Designing a minibinder against an AMIN-like domain-containing (lipo)protein from Micrococcaceae

The target is an AMIN-like domain-containing (lipo)protein from Micrococcaceae, and the binder is a 64-residue minibinder.

Target sequence: MTNIRTGRHTCFDRMVLDLNGNPAGYSVKYVSELTGIGSGKEVSTTGGARLEILLKAGASPSYNPGATVKTLNYQTFRQQVWLGSFEGQTKVGMSTRARLPMRVFVLSGPDQGSRLVIDVAHYWY

Starting binder sequence: RSAAAAEEERLAREHVDALERRLRALGIGFPFGPEKFNPEQRAVAEEFLEASDRLLELSGEYEQ

Backbone model:
Amino acid sequence: MTNIRTGRHTCFDRMVLDLNGNPAGYSVKYVSELTGIGSGKEVSTTGGARLEILLKAGASPSYNPGATVKTLNYQTFRQQVWLGSFEGQTKVGMSTRARLPMRVFVLSGPDQGSRLVIDVAHYWY
Amino acid sequence: RSAAAAEEERLAREHVDALERRLRALGIGFPFGPEKFNPEQRAVAEEFLEASDRLLELSGEYEQ
């Protein structure tokens, strides 16, 4: 994992994880609390729901997450949370306004990399 | 912002919205994942990602 990007759109908010290769696996699910990958300590967030992104891919040694919690104030996304990278796995959180439906897919490229795309709708369907 | 820049952003937003409609017509709506795309779905999803990245750059709504 080399980068995390977010953007807001007409009907959804988007989060993209840029990867050096294809991940061995990943999960994206709502959880009751966000916990650090090594510490297991809860990270408090705003918002009514919390999305956990777990990658079976390490963060690049040169990747700098910056602040542990980034406030986005999007229509659905509220806080992006760095939960750590440990033993070839990376954990990221995204608190949301509510438990809204998600659309998750992986696109190959550029080159040997891939992109994990996570869209969360603004409204229930 | 200039009228030309505002028009460029508007057209980019319309392009993204059209691509999302195409993606939903191909069965990629909410909820979805983590399935593999067929070639047609992948082509639209690639164009959608590229268009959405351009829109966010034009609008200044892009975060890294």

Every structure and every binding result described here comes from a computer model; nothing was measured at the bench.

1. Binding of this binder to the target, given A45M and L56Q, is predicted to drop. Both residues sit on helix 2 of the binder. In the starting design, A45 rests against the target's L107, and L56 covers the target's G7 and H9. The model gives no reliable placement for the mutated pair, so the new contacts can't be read. A likely factor is polarity, since glutamine is a poor stand-in for a greasy leucine, but the two mutations aren't separated. The starting design remains the incumbent.

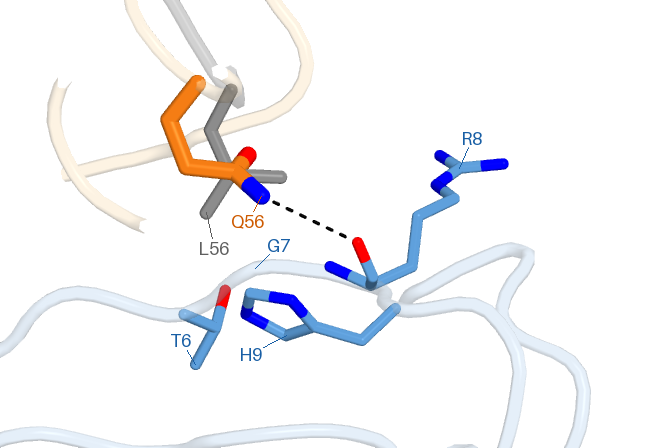
L56Q in close-up, with the old side chain in gray, the new one in orange and the target's T6, G7, R8 and H9 in blue. Dashes in these pictures mark polar contacts in a single prediction; some don't hold up in repeat predictions, and the text doesn't count them.

2. E20Y and E61Y: predicted binding deteriorates sharply versus the incumbent. E20, on helix 1, packs against the target's F12 and forms a salt bridge with its R103. E61, in the loop near the binder's C-terminus, forms another with the target's R8. Again the model settles on no dependable pose. Charge offers a plausible reason: tyrosine carries none, so neither arginine would keep its acidic partner. Both mutations are dropped.

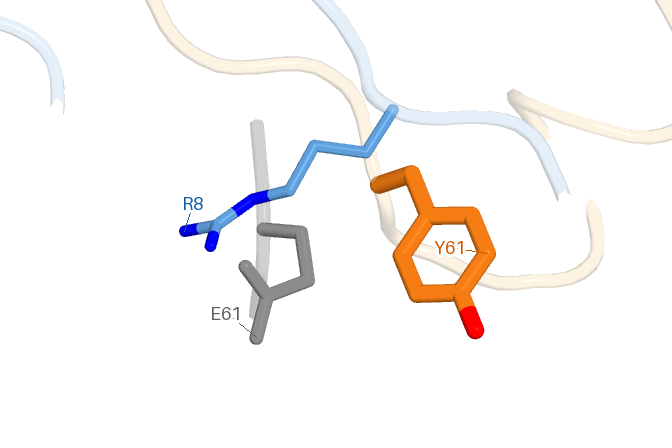
E61Y in close-up, with the target's R8.

3. When you put F30G into the binder, predicted affinity for the target falls. F30 sits in the loop between the two helices, and in the incumbent it touches a broad patch of the target: F12, P101, M102, R103, D119, V120, A121 and Y125. No trustworthy pose emerges for the glycine version. Glycine has no side chain, so the simplest inference is that this whole patch loses its aromatic cover. F30 stays.

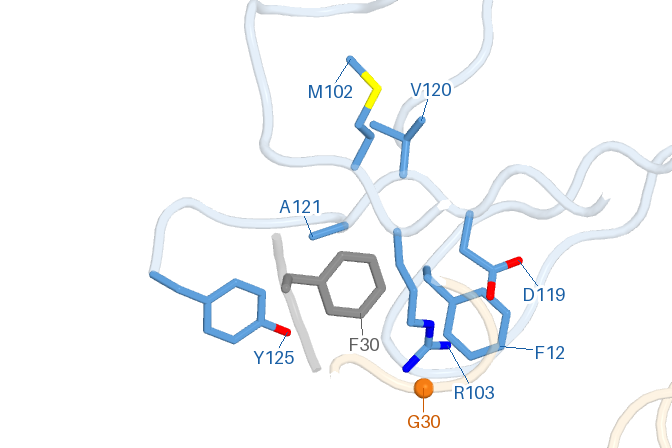
F30G laid onto the earlier design's pose, with the target's F12, M102, R103, D119, V120, A121 and Y125.

4. E20D and L23M, together within the binding region of the binder, strongly favor binding to the target in the model's prediction. Both are on helix 1. D20 keeps everything E20 had, the packing on the target's F12 and the salt bridge with R103. L23 only grazed R103, whereas M23 packs on the target's F105. Nearby, the binder's I28 gains a backbone hydrogen bond to R103 and F48 now packs on R103, while E61 loses its packing on R8. The methionine's new greasy contact may help, but this design can't divide the credit. Both mutations are carried forward in a new incumbent.

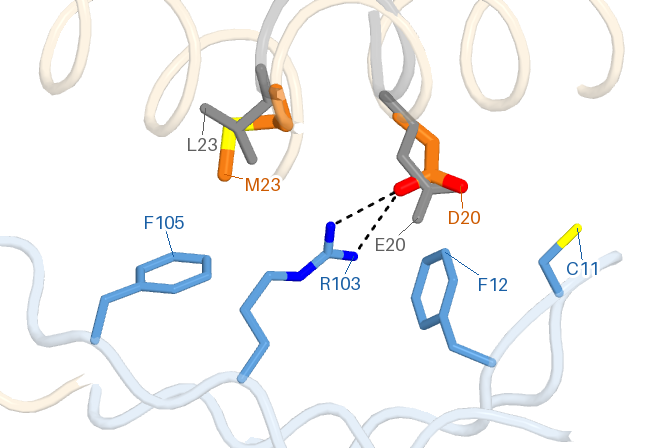
E20D and L23M in close-up, with the target's C11, F12, R103 and F105.

5. The predicted outcome for A6K and D17Y, with the incumbent as the point of comparison, is a large loss. A6, near the start of helix 1, has no steady contact with the target, and neither does K6. D17, further along the helix, hydrogen-bonds to the target's T10; Y17 keeps that bond and packs on T10 as well. Elsewhere, the binder's E61 regains its packing on R8, but D20 loses its packing on F12. That one lost contact hardly accounts for so large a fall, and the cause stays open. The incumbent is unchanged.

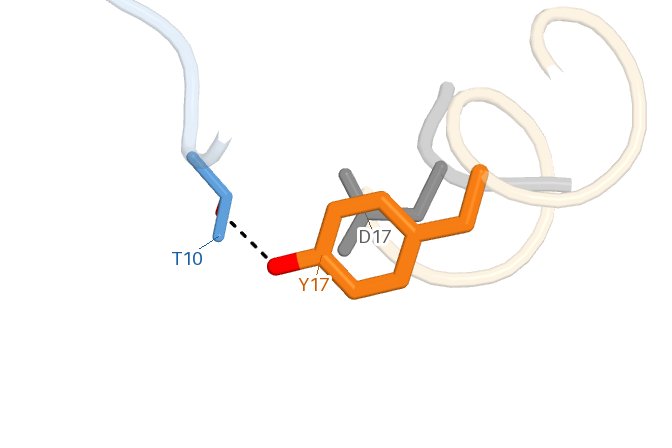
D17Y in close-up, with the target's T10.

6. Binding of this binder to the target, given E47R and Y62M, is predicted to rise. E47, on helix 2, makes no steady contact with the target, and the arginine makes none either. Y62, in the C-terminal loop, hydrogen-bonds to the target's R5 and packs on R5 and T6; M62 merely skims those two residues. So the design improves while its visible contacts thin out. The contacts don't explain the gain, and nothing here shows which mutation brings it. Both are kept, and this becomes the incumbent.

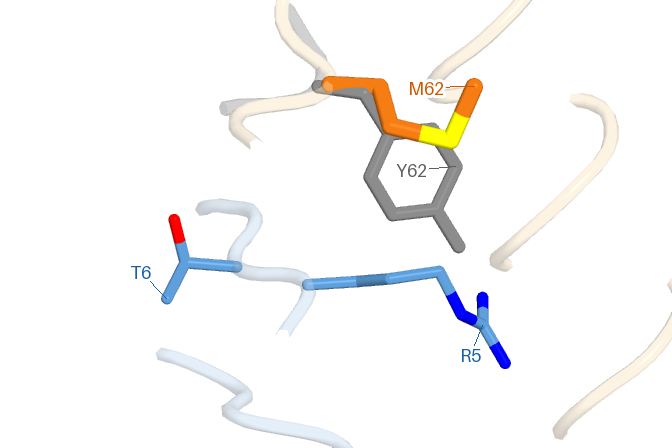
Y62M in close-up, with the target's R5 and T6.

7. D53E: predicted binding deteriorates badly versus the incumbent. D53 lies on helix 2 and forms a salt bridge with the target's R5. E53 forms the same salt bridge, and the binder even picks up packing from F30 on Y125 and from L49 on R14. The charge is unchanged, so the difference lies in size: glutamate is longer, and that extra length may suit this spot poorly. The listed contacts don't show how. D53 stays.

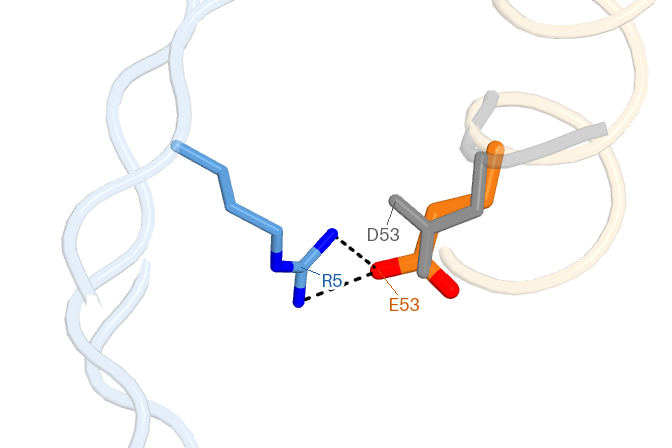
D53E in close-up, with the target's R5.

8. When you put E46A and L49A into the binder, predicted affinity for the target falls a long way. These helix 2 neighbors face the same strands. E46 packs on the target's L107 and forms a salt bridge with R115; L49 packs on L107, R115 and V117. Both alanines leave only loose contacts. The binder's F37 and A45 also come off L107, and S52 trades its hydrogen bond to R14 for one to H9. Losing a charge and greasy bulk together probably hurts, though the shares are unknown. The incumbent holds its place.

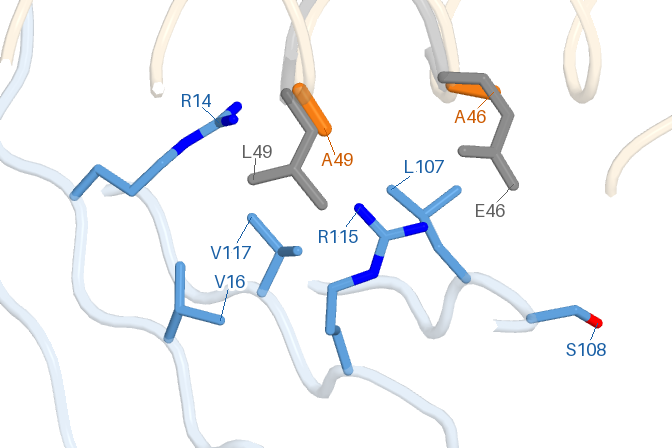
E46A and L49A in close-up, with the target's R14, V16, L107, S108, R115 and V117.

9. F32Q and R42S, together within the binding region of the binder, strongly disfavor binding to the target by the model's estimate. F32, in the loop between the helices, pairs backbone to backbone with the target's M102 and V104 and lays its ring on R103. Q32 keeps only a faint touch on M102. R42, on helix 2, was just brushing L107, and S42 has no steady contact. The binder's F37 and E46 lose their packing on L107, while F30 gains Y125. Glutamine has no aromatic ring to cover R103, a likely part of the problem. Neither mutation is kept.

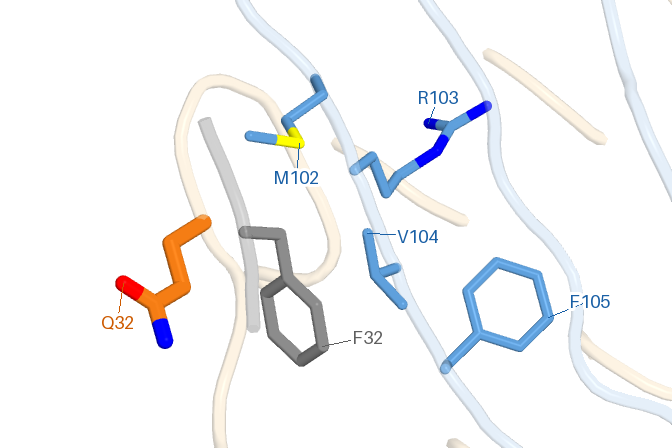
F32Q in close-up, with the target's M102, R103, V104 and F105.

10. The predicted outcome for D20E, with the incumbent as the point of comparison, is a large loss. This puts the starting glutamate back on helix 1 while leaving M23 in place. E20 still forms the salt bridge with the target's R103 but no longer packs on F12. The binder's D17 loses its hydrogen bond to T10 and A45 its packing on L107, while L49 gains R14. With the charge the same, the shorter acid seems to be the better size here. Since this mutation stands alone, it also shows that the aspartate matters in the present incumbent, which keeps D20.

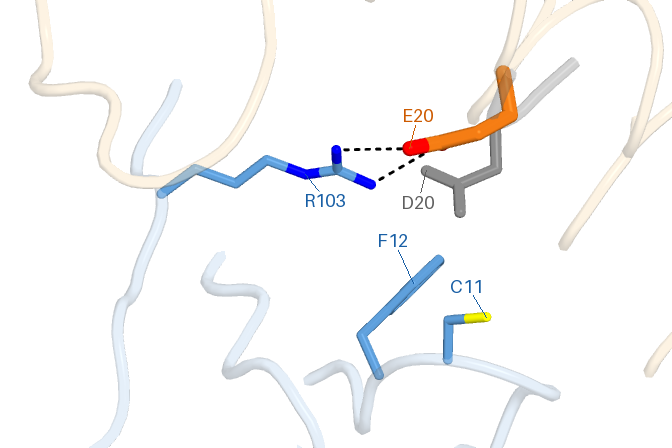
D20E in close-up, with the target's C11, F12 and R103.

11. Binding of this binder to the target, given E46Y and L55I, is predicted to drop. Both positions are on helix 2. Y46 still packs on the target's L107, adds packing on S108 and hydrogen-bonds to that serine, including its backbone. What it gives up is E46's salt bridge with R115, which an uncharged tyrosine can't replace, and that may contribute. L55 and I55 alike only graze the target's H9. Elsewhere, the binder's R13 gains a hydrogen bond to the backbone of R8, but L56 loses G7 and H9, and E63 loses its backbone pairing with T6. The incumbent stays.

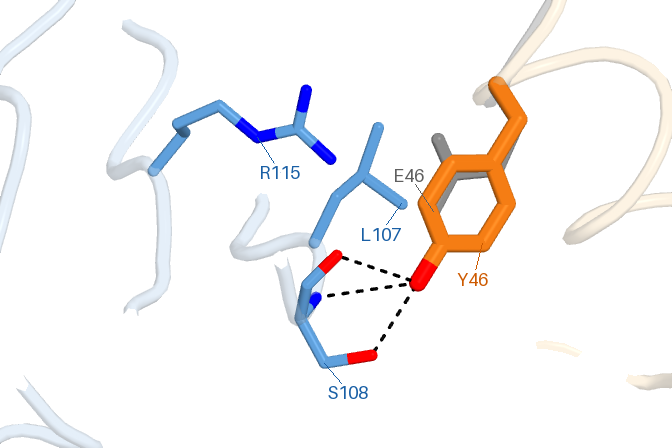
E46Y in close-up, with the target's L107, S108 and R115.

12. V16P and D53L: predicted binding deteriorates heavily versus the incumbent. On helix 1, V16 packs on the target's H9, while P16 only grazes T10. On helix 2, D53 gives up its salt bridge with R5, and L53 packs on L107 and R115 instead. The binder gains other contacts: F30 on Y125, L49 on F105, and a salt bridge from E50 to R115. Yet D17 loses T10, D20 loses F12 and M23 loses F105. Leucine has no charge to offer R5, which may be one reason among several. Both are discarded.

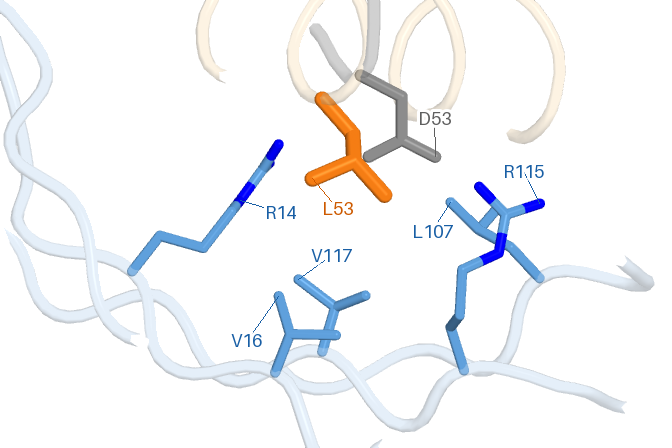
D53L, with the old binder laid onto the new pose and the target's R14, V16, L107, R115 and V117.

13. When you put D17Y and E63D into the binder, predicted affinity for the target falls steeply. Y17 again keeps the hydrogen bond to the target's T10 and packs on it. D63, in the C-terminal loop, keeps its backbone pairing with T6 and adds a hydrogen bond to Y74. M23 gains R103 and L49 gains R14. Against that, the binder's D20 loses F12, A45 loses L107 and E46 loses its salt bridge with R115. D20 came away from F12 in the earlier D17Y design too, so the bulkier tyrosine may be disturbing its neighbor. The incumbent is untouched.

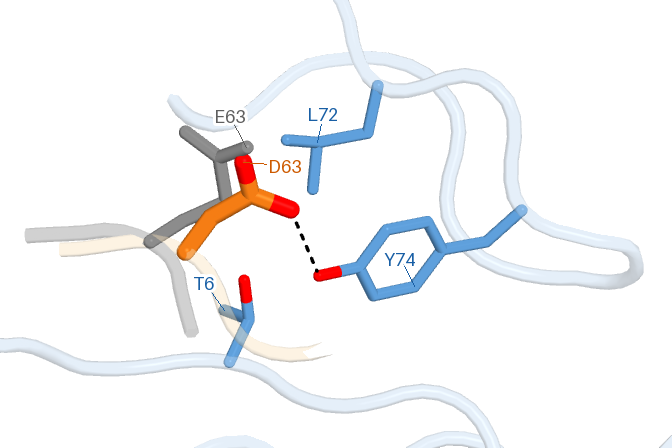
E63D in close-up, with the target's T6, L72 and Y74.

14. F32D and R42N, together within the binding region of the binder, strongly disfavor binding to the target, according to the model. The starting contacts are familiar: F32 pairs with the backbone of the target's M102 and V104 and covers R103, while R42 skims L107. This time the model commits to no pose. An acid might be expected to suit R103, but any such attraction doesn't rescue the design. As with glutamine, the missing aromatic ring is a reasonable suspect. F32 and R42 remain.

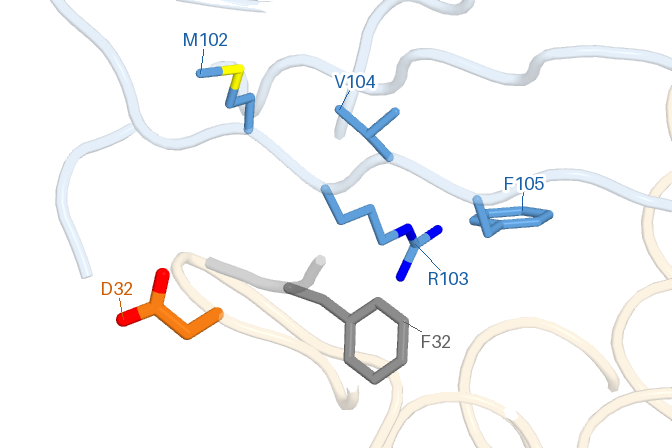
F32D in close-up, with the target's M102, R103, V104 and F105.

15. The predicted outcome for P31M, with the incumbent as the point of comparison, is a loss. P31 sits between F30 and F32 in the binder's loop and packs on the target's P101. M31 reaches W124 instead. F30 gains Y125 and A45 gains F105, but I28 loses its backbone hydrogen bond to R103, and F32 loses both its backbone pairing with M102 and its packing on R103. The longer side chain may be pulling the loop out of place. P31 stays.

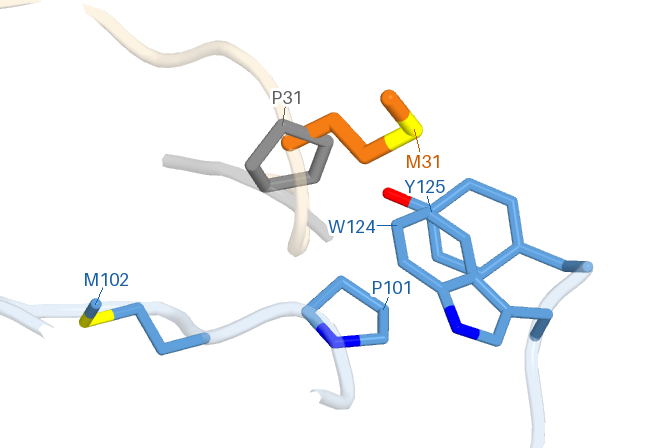
P31M in close-up, with the target's P101, M102, W124 and Y125.

16. Binding of this binder to the target, given P31V, is predicted to drop a long way. The mutation stands alone, at the loop position that packs on the target's P101. Valine is greasy and close to proline in size, so neither property offers an obvious reason. The model has no firm pose for it, which leaves the result without an explanation from contacts. The incumbent keeps its proline.

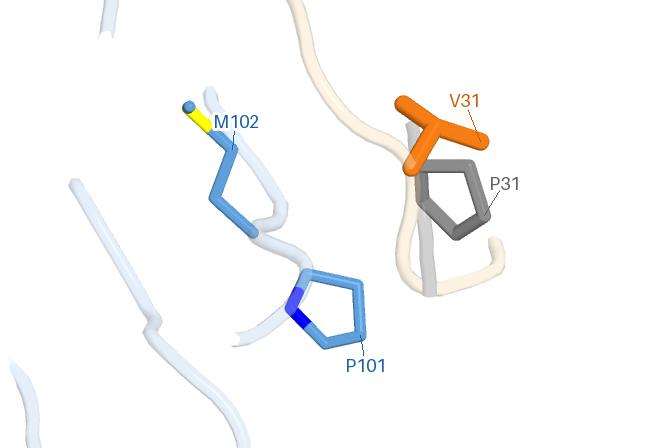
P31V in close-up, with the target's P101 and M102.

17. R24H and P31S: predicted binding deteriorates greatly versus the incumbent. R24, on helix 1, sits near the target's R103, a like charge; H24 only brushes it. S31 swaps the packing on P101 for backbone pairing with M102. The binder's F32 moves onto the target's Y30, L100 and P101, losing its pairing with M102 and its cover of R103, and I28 loses its backbone bond to R103. Those are the losses seen with P31M, so a displaced loop is again the likeliest reading. Neither mutation is carried forward.

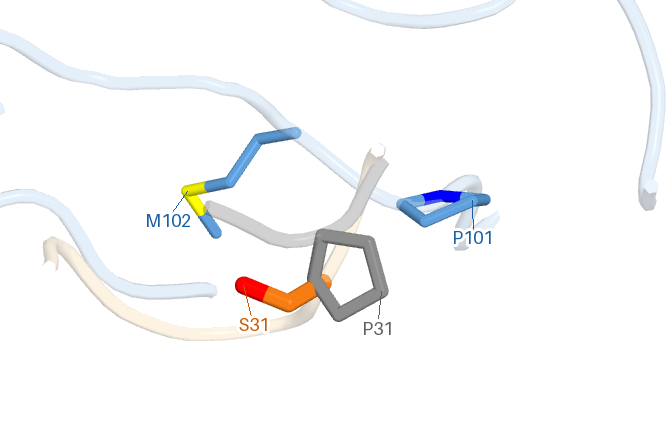
P31S in close-up, with the target's P101 and M102.

18. When you put F30Y into the binder, predicted affinity for the target rises. Y30 still packs on the target's P101, M102, R103, D119, V120 and A121. It gives up F12 and gains a hydrogen bond to R103. M62 now packs on R5, though the binder's E46 loses its salt bridge with R115. Tyrosine keeps the aromatic ring and adds a polar hydroxyl group, which probably suits a patch that is part greasy, part charged. F30Y is carried forward.

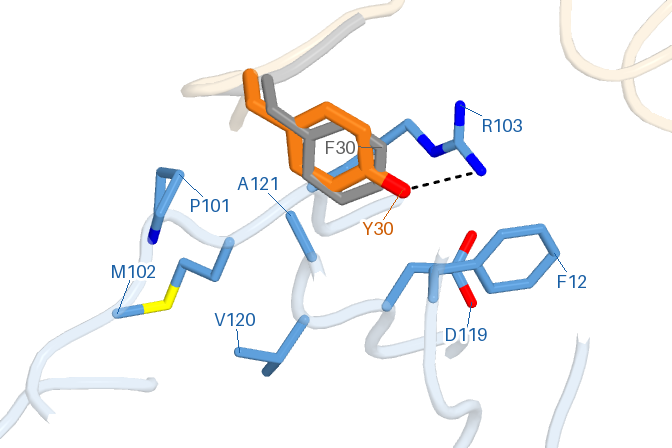
F30Y in close-up, with the target's F12, P101, M102, R103, D119, V120 and A121.

This last design is the best overall, and by a large predicted margin over the start. It carries E20D, L23M, F30Y, E47R and Y62M.

Final binder sequence: RSAAAAEEERLAREHVDALDRRMRALGIGYPFGPEKFNPEQRAVAERFLEASDRLLELSGEMEQ

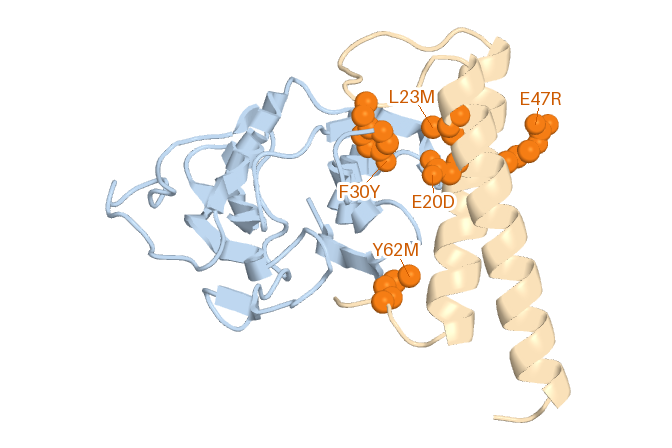
The whole final complex, with the target in pale blue, the binder in pale orange and the side chains that differ from the start as orange spheres.

What does this target want from a binder? The predictions favor a loop that lies along the target's strand from P101 to V104. At position 30 they favor an aromatic side chain, with tyrosine ahead of phenylalanine and glycine worse. Position 31 should stay proline: methionine and valine each lose alone, and serine loses alongside R24H. Position 32 looks best as phenylalanine, although both polar replacements came with a change at R42.

The target's arginines call for acids of the right length. Aspartate is favored at position 20, facing R103, and at position 53, facing R5; glutamate does much worse at either one, even with its salt bridge intact. E61 opposite R8 looks worth keeping, though it was only changed together with E20. D17 is also best left alone, since tyrosine loses twice, each time with a partner mutation.

On helix 2, small or greasy residues at 45, 49 and 56 suit L107, V117 and the G7–H9 stretch, but the evidence comes from paired mutations. E46 is less clear: its replacements do worse, yet the final design lacks its salt bridge with R115. M23 and the pair R47 and M62 arrived in winning combinations, so their separate worth is unknown.

What to avoid, then, is stripping the ring from the loop, replacing its proline, or lengthening the aspartates. A retained or added contact is no guarantee either: several designs here keep their salt bridges or gain hydrogen bonds and are still predicted to bind worse.